# Reading a nanobody interface on a PilZ domain-containing protein

The target is a PilZ domain-containing protein from Pseudomonadota.

Target sequence: MSTPYPNLKPVLVELRLDEVDSRGGAVAEMIASTARPMALSISPELMWYGFVLNDRGITRITPGTRAHCTISFINHDGAKEVFPCGRVAAFGDGSSTKGLIRIIRFD

The site spans several strands and neighbouring loops, with both charged and nonpolar side chains. The binder is a 119-residue nanobody, numbered sequentially rather than by an antibody scheme.

Starting binder: EVQLVESGGGLVQAGGSLRLSCAASGFTDGEYVDGWYRQAPGKQRVVVASIENDDYTYYPDSVKGRFTISRDNAKNTVYLQMNSLKPEDTAVYYCAKFVIGPDKATEHWGQGTQVTVSS

All structures and outcomes here are computed rather than measured, and real binding may differ. Each mutant carries a substitution in the best binder so far, called the incumbent, and is compared with it.

## 1. E52Y

Q: Binder E52, in CDR2, forms salt bridges with target R16, R66 and R102 but lies near the like-charged target E14. What does tyrosine do here?

A: The predicted effect is strongly negative, and no reliable pose emerges. Losing the attraction to the arginines probably outweighs any relief from repulsion.

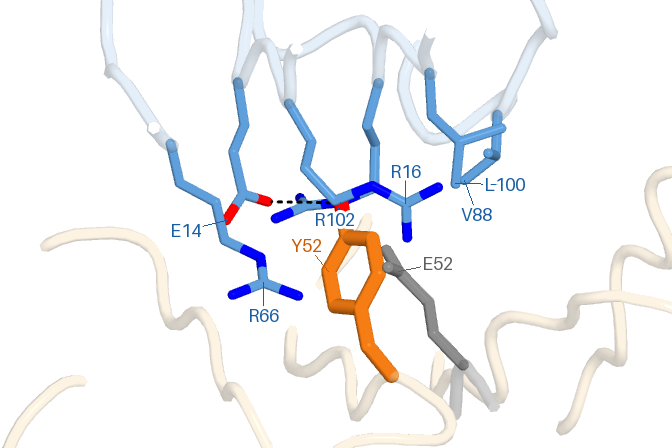
E52Y beside target E14, R16, R66 and R102, with the old side chain gray, the new one orange and target residues blue. Dashes in these pictures mark polar contacts in a single prediction; the description keeps to bonds found in a majority of the models.

## 2. D54W

Q: Binder D54, also in CDR2, pairs with target R66. How does tryptophan compare?

A: It is predicted to be very harmful. The binder's placement becomes uncertain, perhaps because of the lost charge, the added bulk or both.

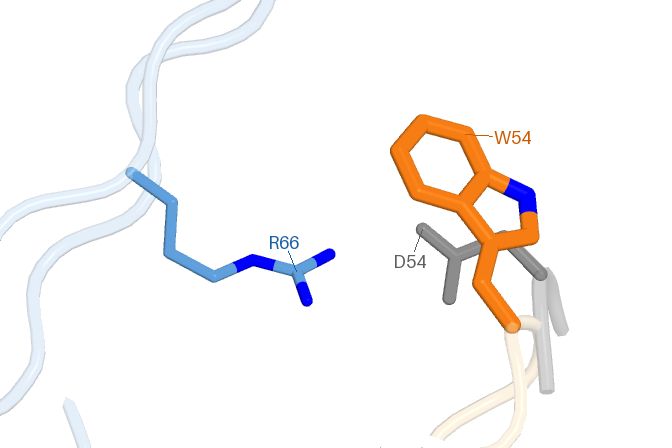
D54W beside target R66.

## 3. E52Q

Q: What happens when binder E52, paired with target R16, R66 and R102, becomes the similarly shaped glutamine?

A: The substitution is predicted to diminish binding sharply, leaving no dependable pose. Since size hardly changes, the negative charge appears to be what matters.

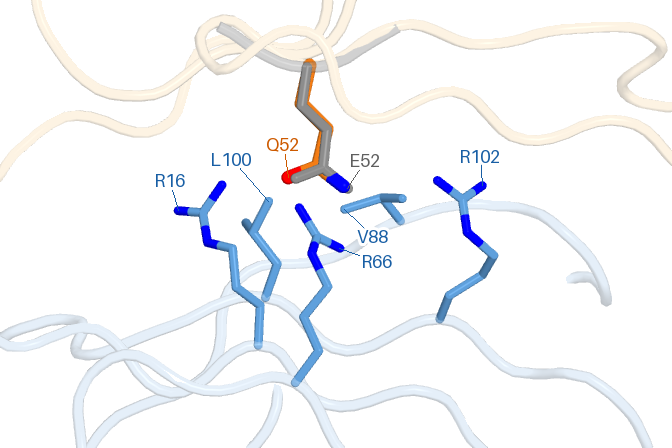
E52Q laid onto the earlier pose, with target R16, R66 and R102.

## 4. Y56E

Q: Binder Y56, in CDR2, hydrogen-bonds to target E14 and rests against both it and target R66. What follows from glutamate?

A: The predicted effect is strongly negative. The complex cannot be modelled with confidence; plausibly, ring packing is lost while the new acid repels target E14.

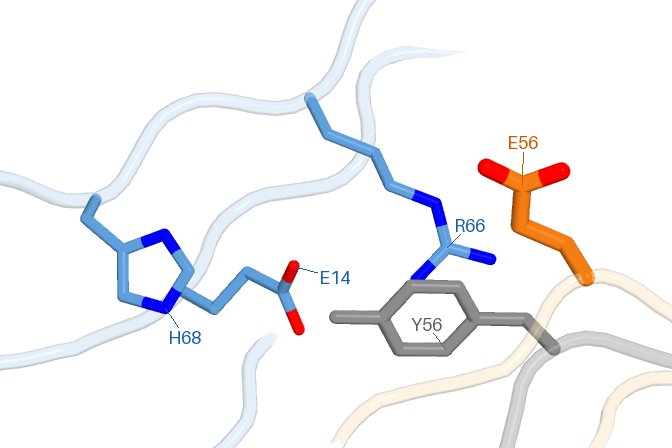
Y56E with target E14, R66 and H68.

## 5. Y56M

Q: What if uncharged methionine takes the place of binder Y56 against target E14 and R66?

A: This too is predicted to be very harmful, with no trustworthy pose. Methionine adds no repulsion, which suggests that tyrosine's ring, hydroxyl or both are valuable in themselves.

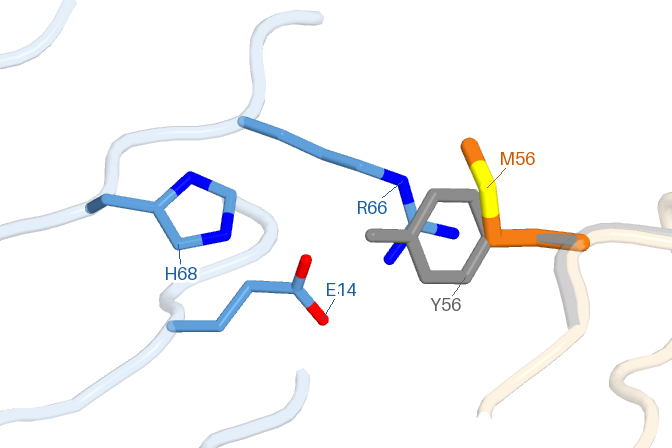
Y56M laid onto the earlier pose, with target E14, R66 and H68.

## 6. Y58H

Q: Binder Y58, in CDR2, lies against target R102 and I104. How does histidine fare?

A: In this background it is predicted to diminish binding greatly. No clear pose results, and the smaller ring may supply less packing than the starting interface needs.

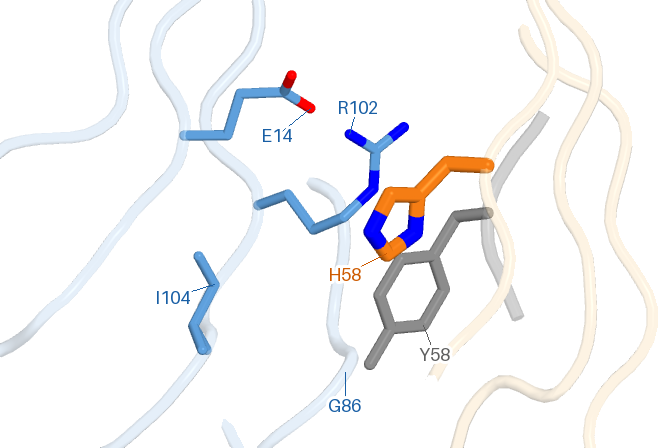
Y58H with target E14, G86, R102 and I104.

## 7. P102D

Q: Binder P102, in CDR3, touches target T97. What is the effect of aspartate?

A: It is predicted to be very harmful, and the binding geometry is left uncertain. Proline may hold the loop in shape, or a charge may be costly here.

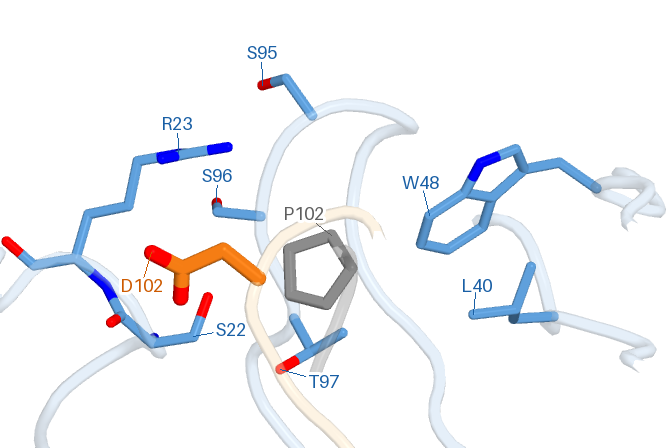
P102D laid onto the earlier pose, with target S22, R23, S95 and T97.

## 8. N53D

Q: Binder N53, in CDR2, has no consistent contact with the target. What does aspartate change?

A: The substitution is predicted to boost binding, and this mutant becomes the incumbent. Binder D53 forms a salt bridge with target R16, and binder D54 now pairs with that arginine too. A more acidic loop probably complements this basic patch better.

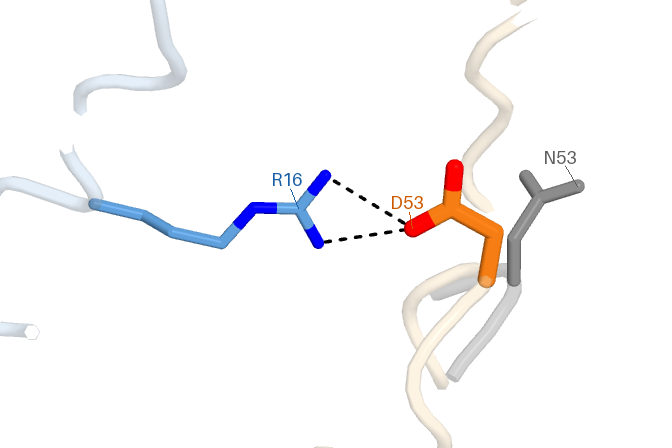
N53D beside target R16.

## 9. E52K

Q: With D53 in place, binder E52 pairs with target R16, R66 and R102 and touches target L100. What does lysine do?

A: Its predicted effect is strongly negative. No reliable pose is found, as might be expected of a positive charge facing arginines.

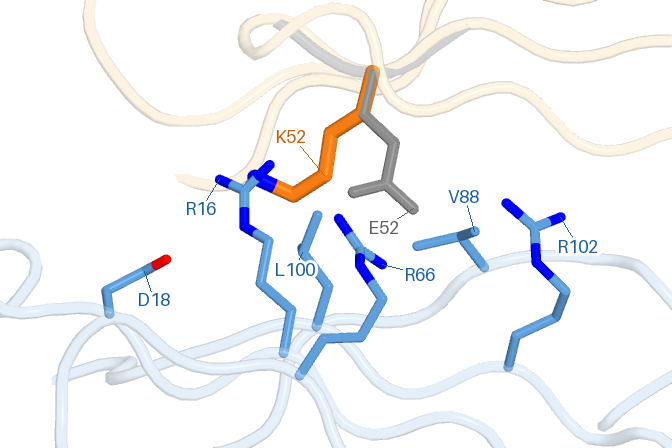
E52K laid onto the earlier pose, with target R16, R66, L100 and R102.

## 10. E52Y with D53 present

Q: Binder E52 now shares target R16 with binder D53. How does tyrosine at 52 fare in this setting?

A: Again it is predicted to be very harmful, and the placement is unresolved. The neighbouring acid apparently cannot stand in for a glutamate that also reaches target R66 and R102.

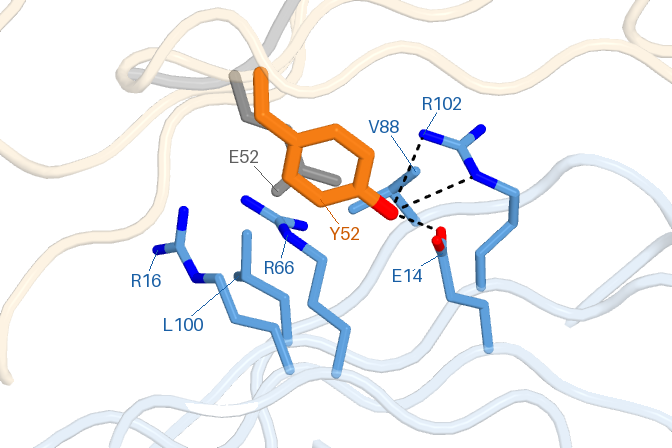
E52Y with target R16, R66, L100 and R102.

## 11. K104L

Q: Binder K104, in CDR3, makes no lasting target contact. What happens with leucine?

A: The predicted effect is positive, so L104 joins D53 in the incumbent. The leucine only grazes target T97, which hardly explains the gain. Removing a positive charge near an arginine-rich site may contribute.

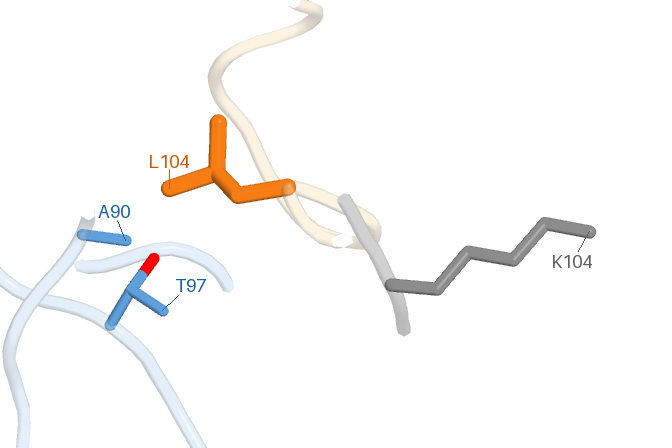
K104L with the old binder laid onto the new pose, near target A90 and T97.

## 12. E52Q with D53 and L104 present

Q: Binder E52 still meets target R16, R66, R102 and L100, with target E14 close by. What does glutamine do now?

A: It is predicted to diminish binding severely, once more without a dependable pose. The need for charge here seems to persist across backgrounds.

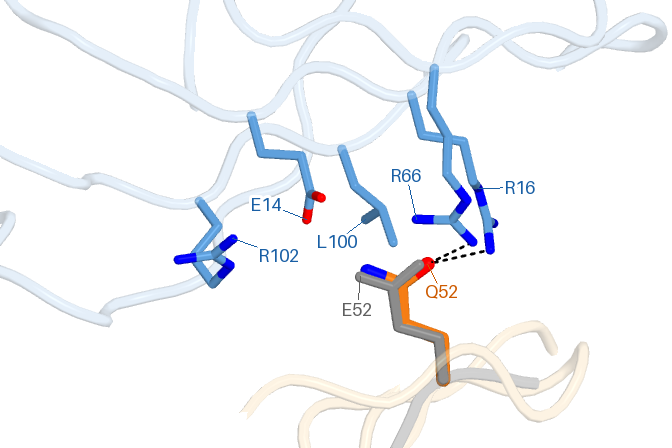
E52Q with target E14, R16, R66 and R102.

## 13. E52D

Q: Aspartate has the charge that binder E52 presents to those arginines, on a shorter side chain. How does it compare?

A: The predicted effect is strongly negative, and the pose is uncertain. Charge alone seems insufficient: glutamate's extra methylene probably puts the carboxylate within reach of its partners.

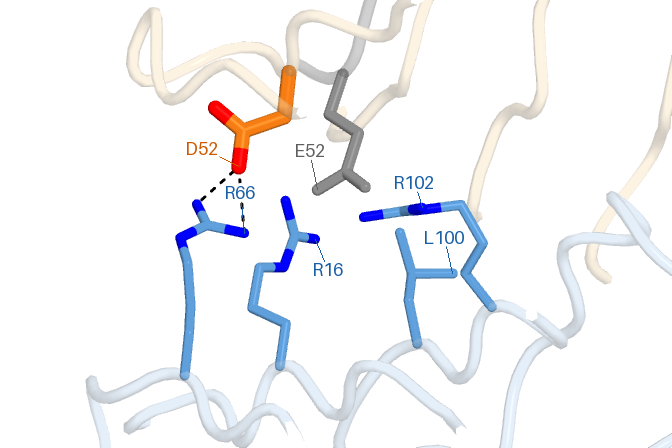
E52D with target R16, R66, L100 and R102.

## 14. F98L

Q: Binder F98, in CDR3, only brushes target V88 in the incumbent. What follows from leucine?

A: It is predicted to be helpful and is carried forward with D53 and L104. Binder L98 nestles against target V88 and A89. Elsewhere, binder V33 gains contact with target L100, and binder W109 with target R87. The smaller, branched side chain may let the surfaces settle closer together.

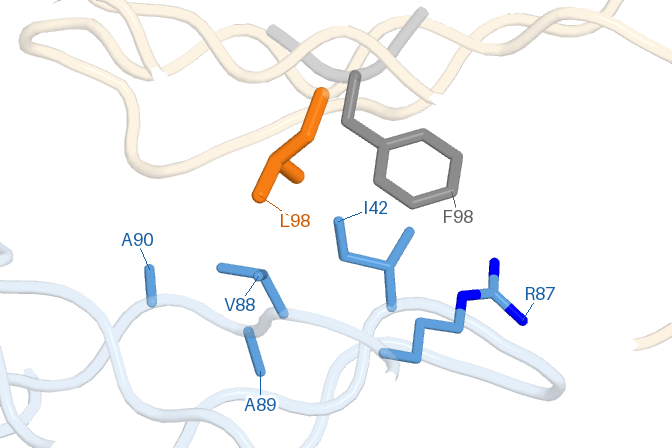
F98L with target R87, V88, A89 and A90.

## 15. G101Q

Q: Binder G101, in CDR3, makes glancing contact with target S22. What does glutamine do?

A: The substitution is predicted to be harmless but no improvement, so the incumbent stays. Q101 likewise just skims target S22, suggesting that the added side chain finds little to engage.

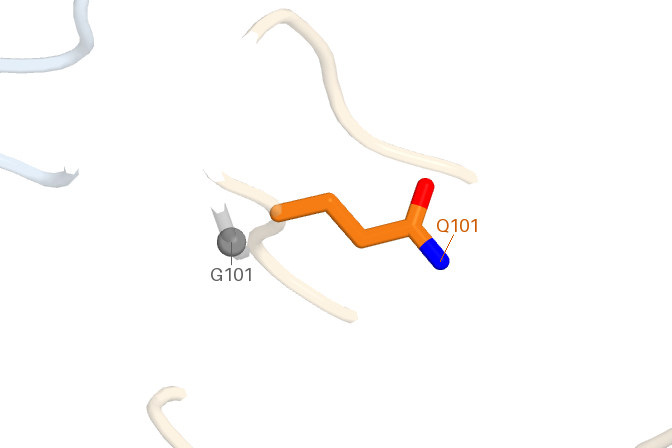
G101Q, with no target residue near enough to be drawn.

## 16. Y58H with D53, L98 and L104 present

Q: Binder Y58 now rests on target G86 and R102. How does histidine fare here?

A: This time the predicted effect is roughly neutral, and the incumbent keeps Y58. H58 both packs against target R102 and hydrogen-bonds to it. The improved interface may absorb a change that the starting one cannot, though no single earlier substitution can be credited.

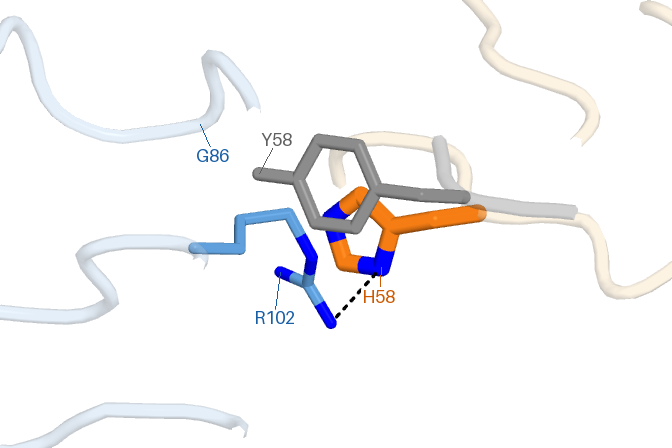
Y58H with target G86 and R102.

## 17. L104H

Q: In the incumbent, binder L104 leans on target L46. What happens with histidine?

A: It is predicted to be harmless, without displacing the incumbent. H104 lightly touches target L40 and L46. The backbones of binder G101 and P102 gain hydrogen bonds to target T97, and binder P102 meets target R23, while binder V33 loses contact with target L100. These shifts may roughly cancel.

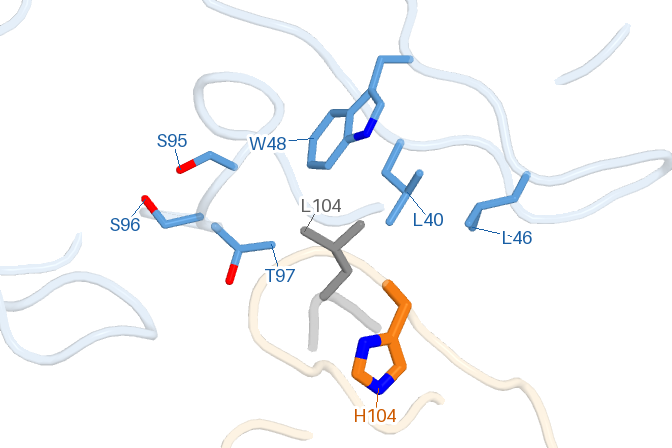
L104H with target L40, L46, W48 and T97.

## 18. Y56K

Q: Binder Y56 still hydrogen-bonds to target E14 and lies against target E14 and R66. What does lysine do?

A: It is predicted to diminish binding. K56 forms a salt bridge with target E14 but sits against the like-charged target R66, and binder L98 loses contact with target V88. Repulsion and lost packing probably outweigh the new pairing.

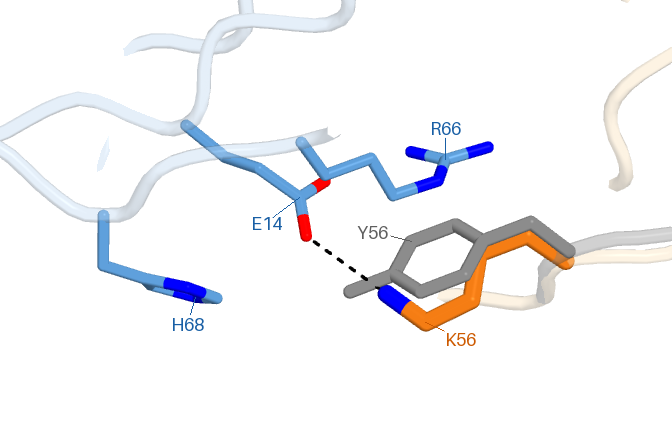
Y56K with target E14, R66 and H68.

## 19. Y56S

Q: Serine offers a hydroxyl without a ring. What if it replaces binder Y56 beside target E14 and R66?

A: The predicted effect is negative, so Y56 stays. S56 hydrogen-bonds to target R66, but tyrosine's packing and its bond to target E14 are gone. Serine is probably too short to supply either.

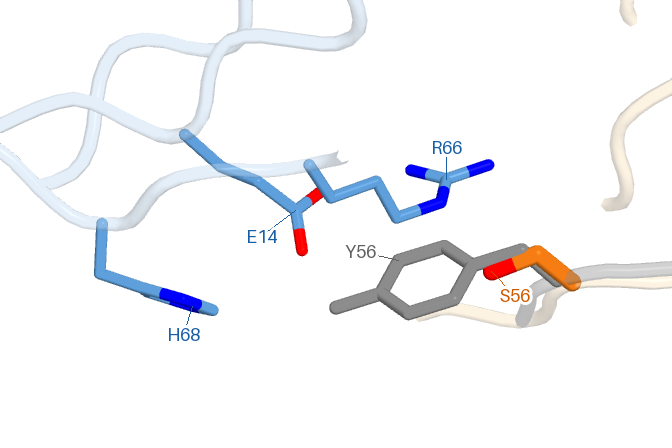
Y56S with target E14, R66 and H68.

## The best design and what the target wants

The best design carries N53D, F98L and K104L. It ranks far above the start in the predictions, and its interface is modelled with confidence.

Final binder: EVQLVESGGGLVQAGGSLRLSCAASGFTDGEYVDGWYRQAPGKQRVVVASIEDDDYTYYPDSVKGRFTISRDNAKNTVYLQMNSLKPEDTAVYYCAKLVIGPDLATEHWGQGTQVTVSS

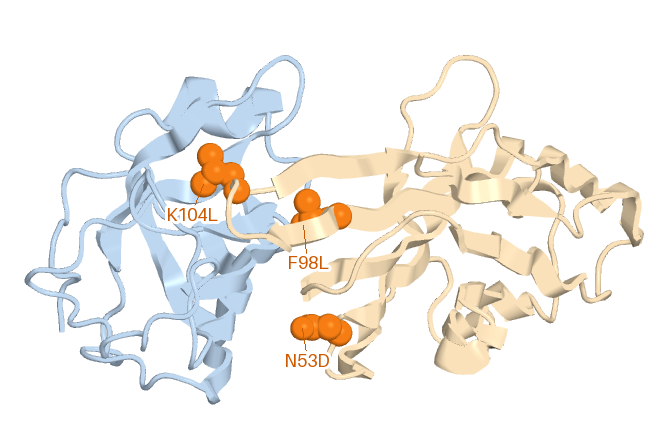
The final complex, with the target pale blue, the binder pale orange and the side chains that differ from the start as orange spheres.

The predictions favor an acidic CDR2 facing target R16, R66 and R102. Binder position 52 calls for glutamate, apparently for both charge and reach, supported by aspartates at 53 and 54. At binder position 56, tyrosine outranks every alternative tried, lying against target E14 and R66. Position 58 takes tyrosine or, in the improved background, histidine.

In the binder's CDR3, the predictions favor leucine over phenylalanine at 98, against target V88 and A89, and proline over aspartate at 102. Leucine is preferred to lysine at binder position 104, where histidine does about as well as leucine, and position 101 accepts glycine or glutamine. Modelled salt bridges from binder E31 to target R16 and from binder E107 to target R87 also line the interface, though no mutant tests them.

The changes to avoid, by these predictions, are neutralizing, reversing or shortening binder E52, trading D54 for a bulky neutral residue, and removing the ring of Y56, even in exchange for a new salt bridge or hydrogen bond.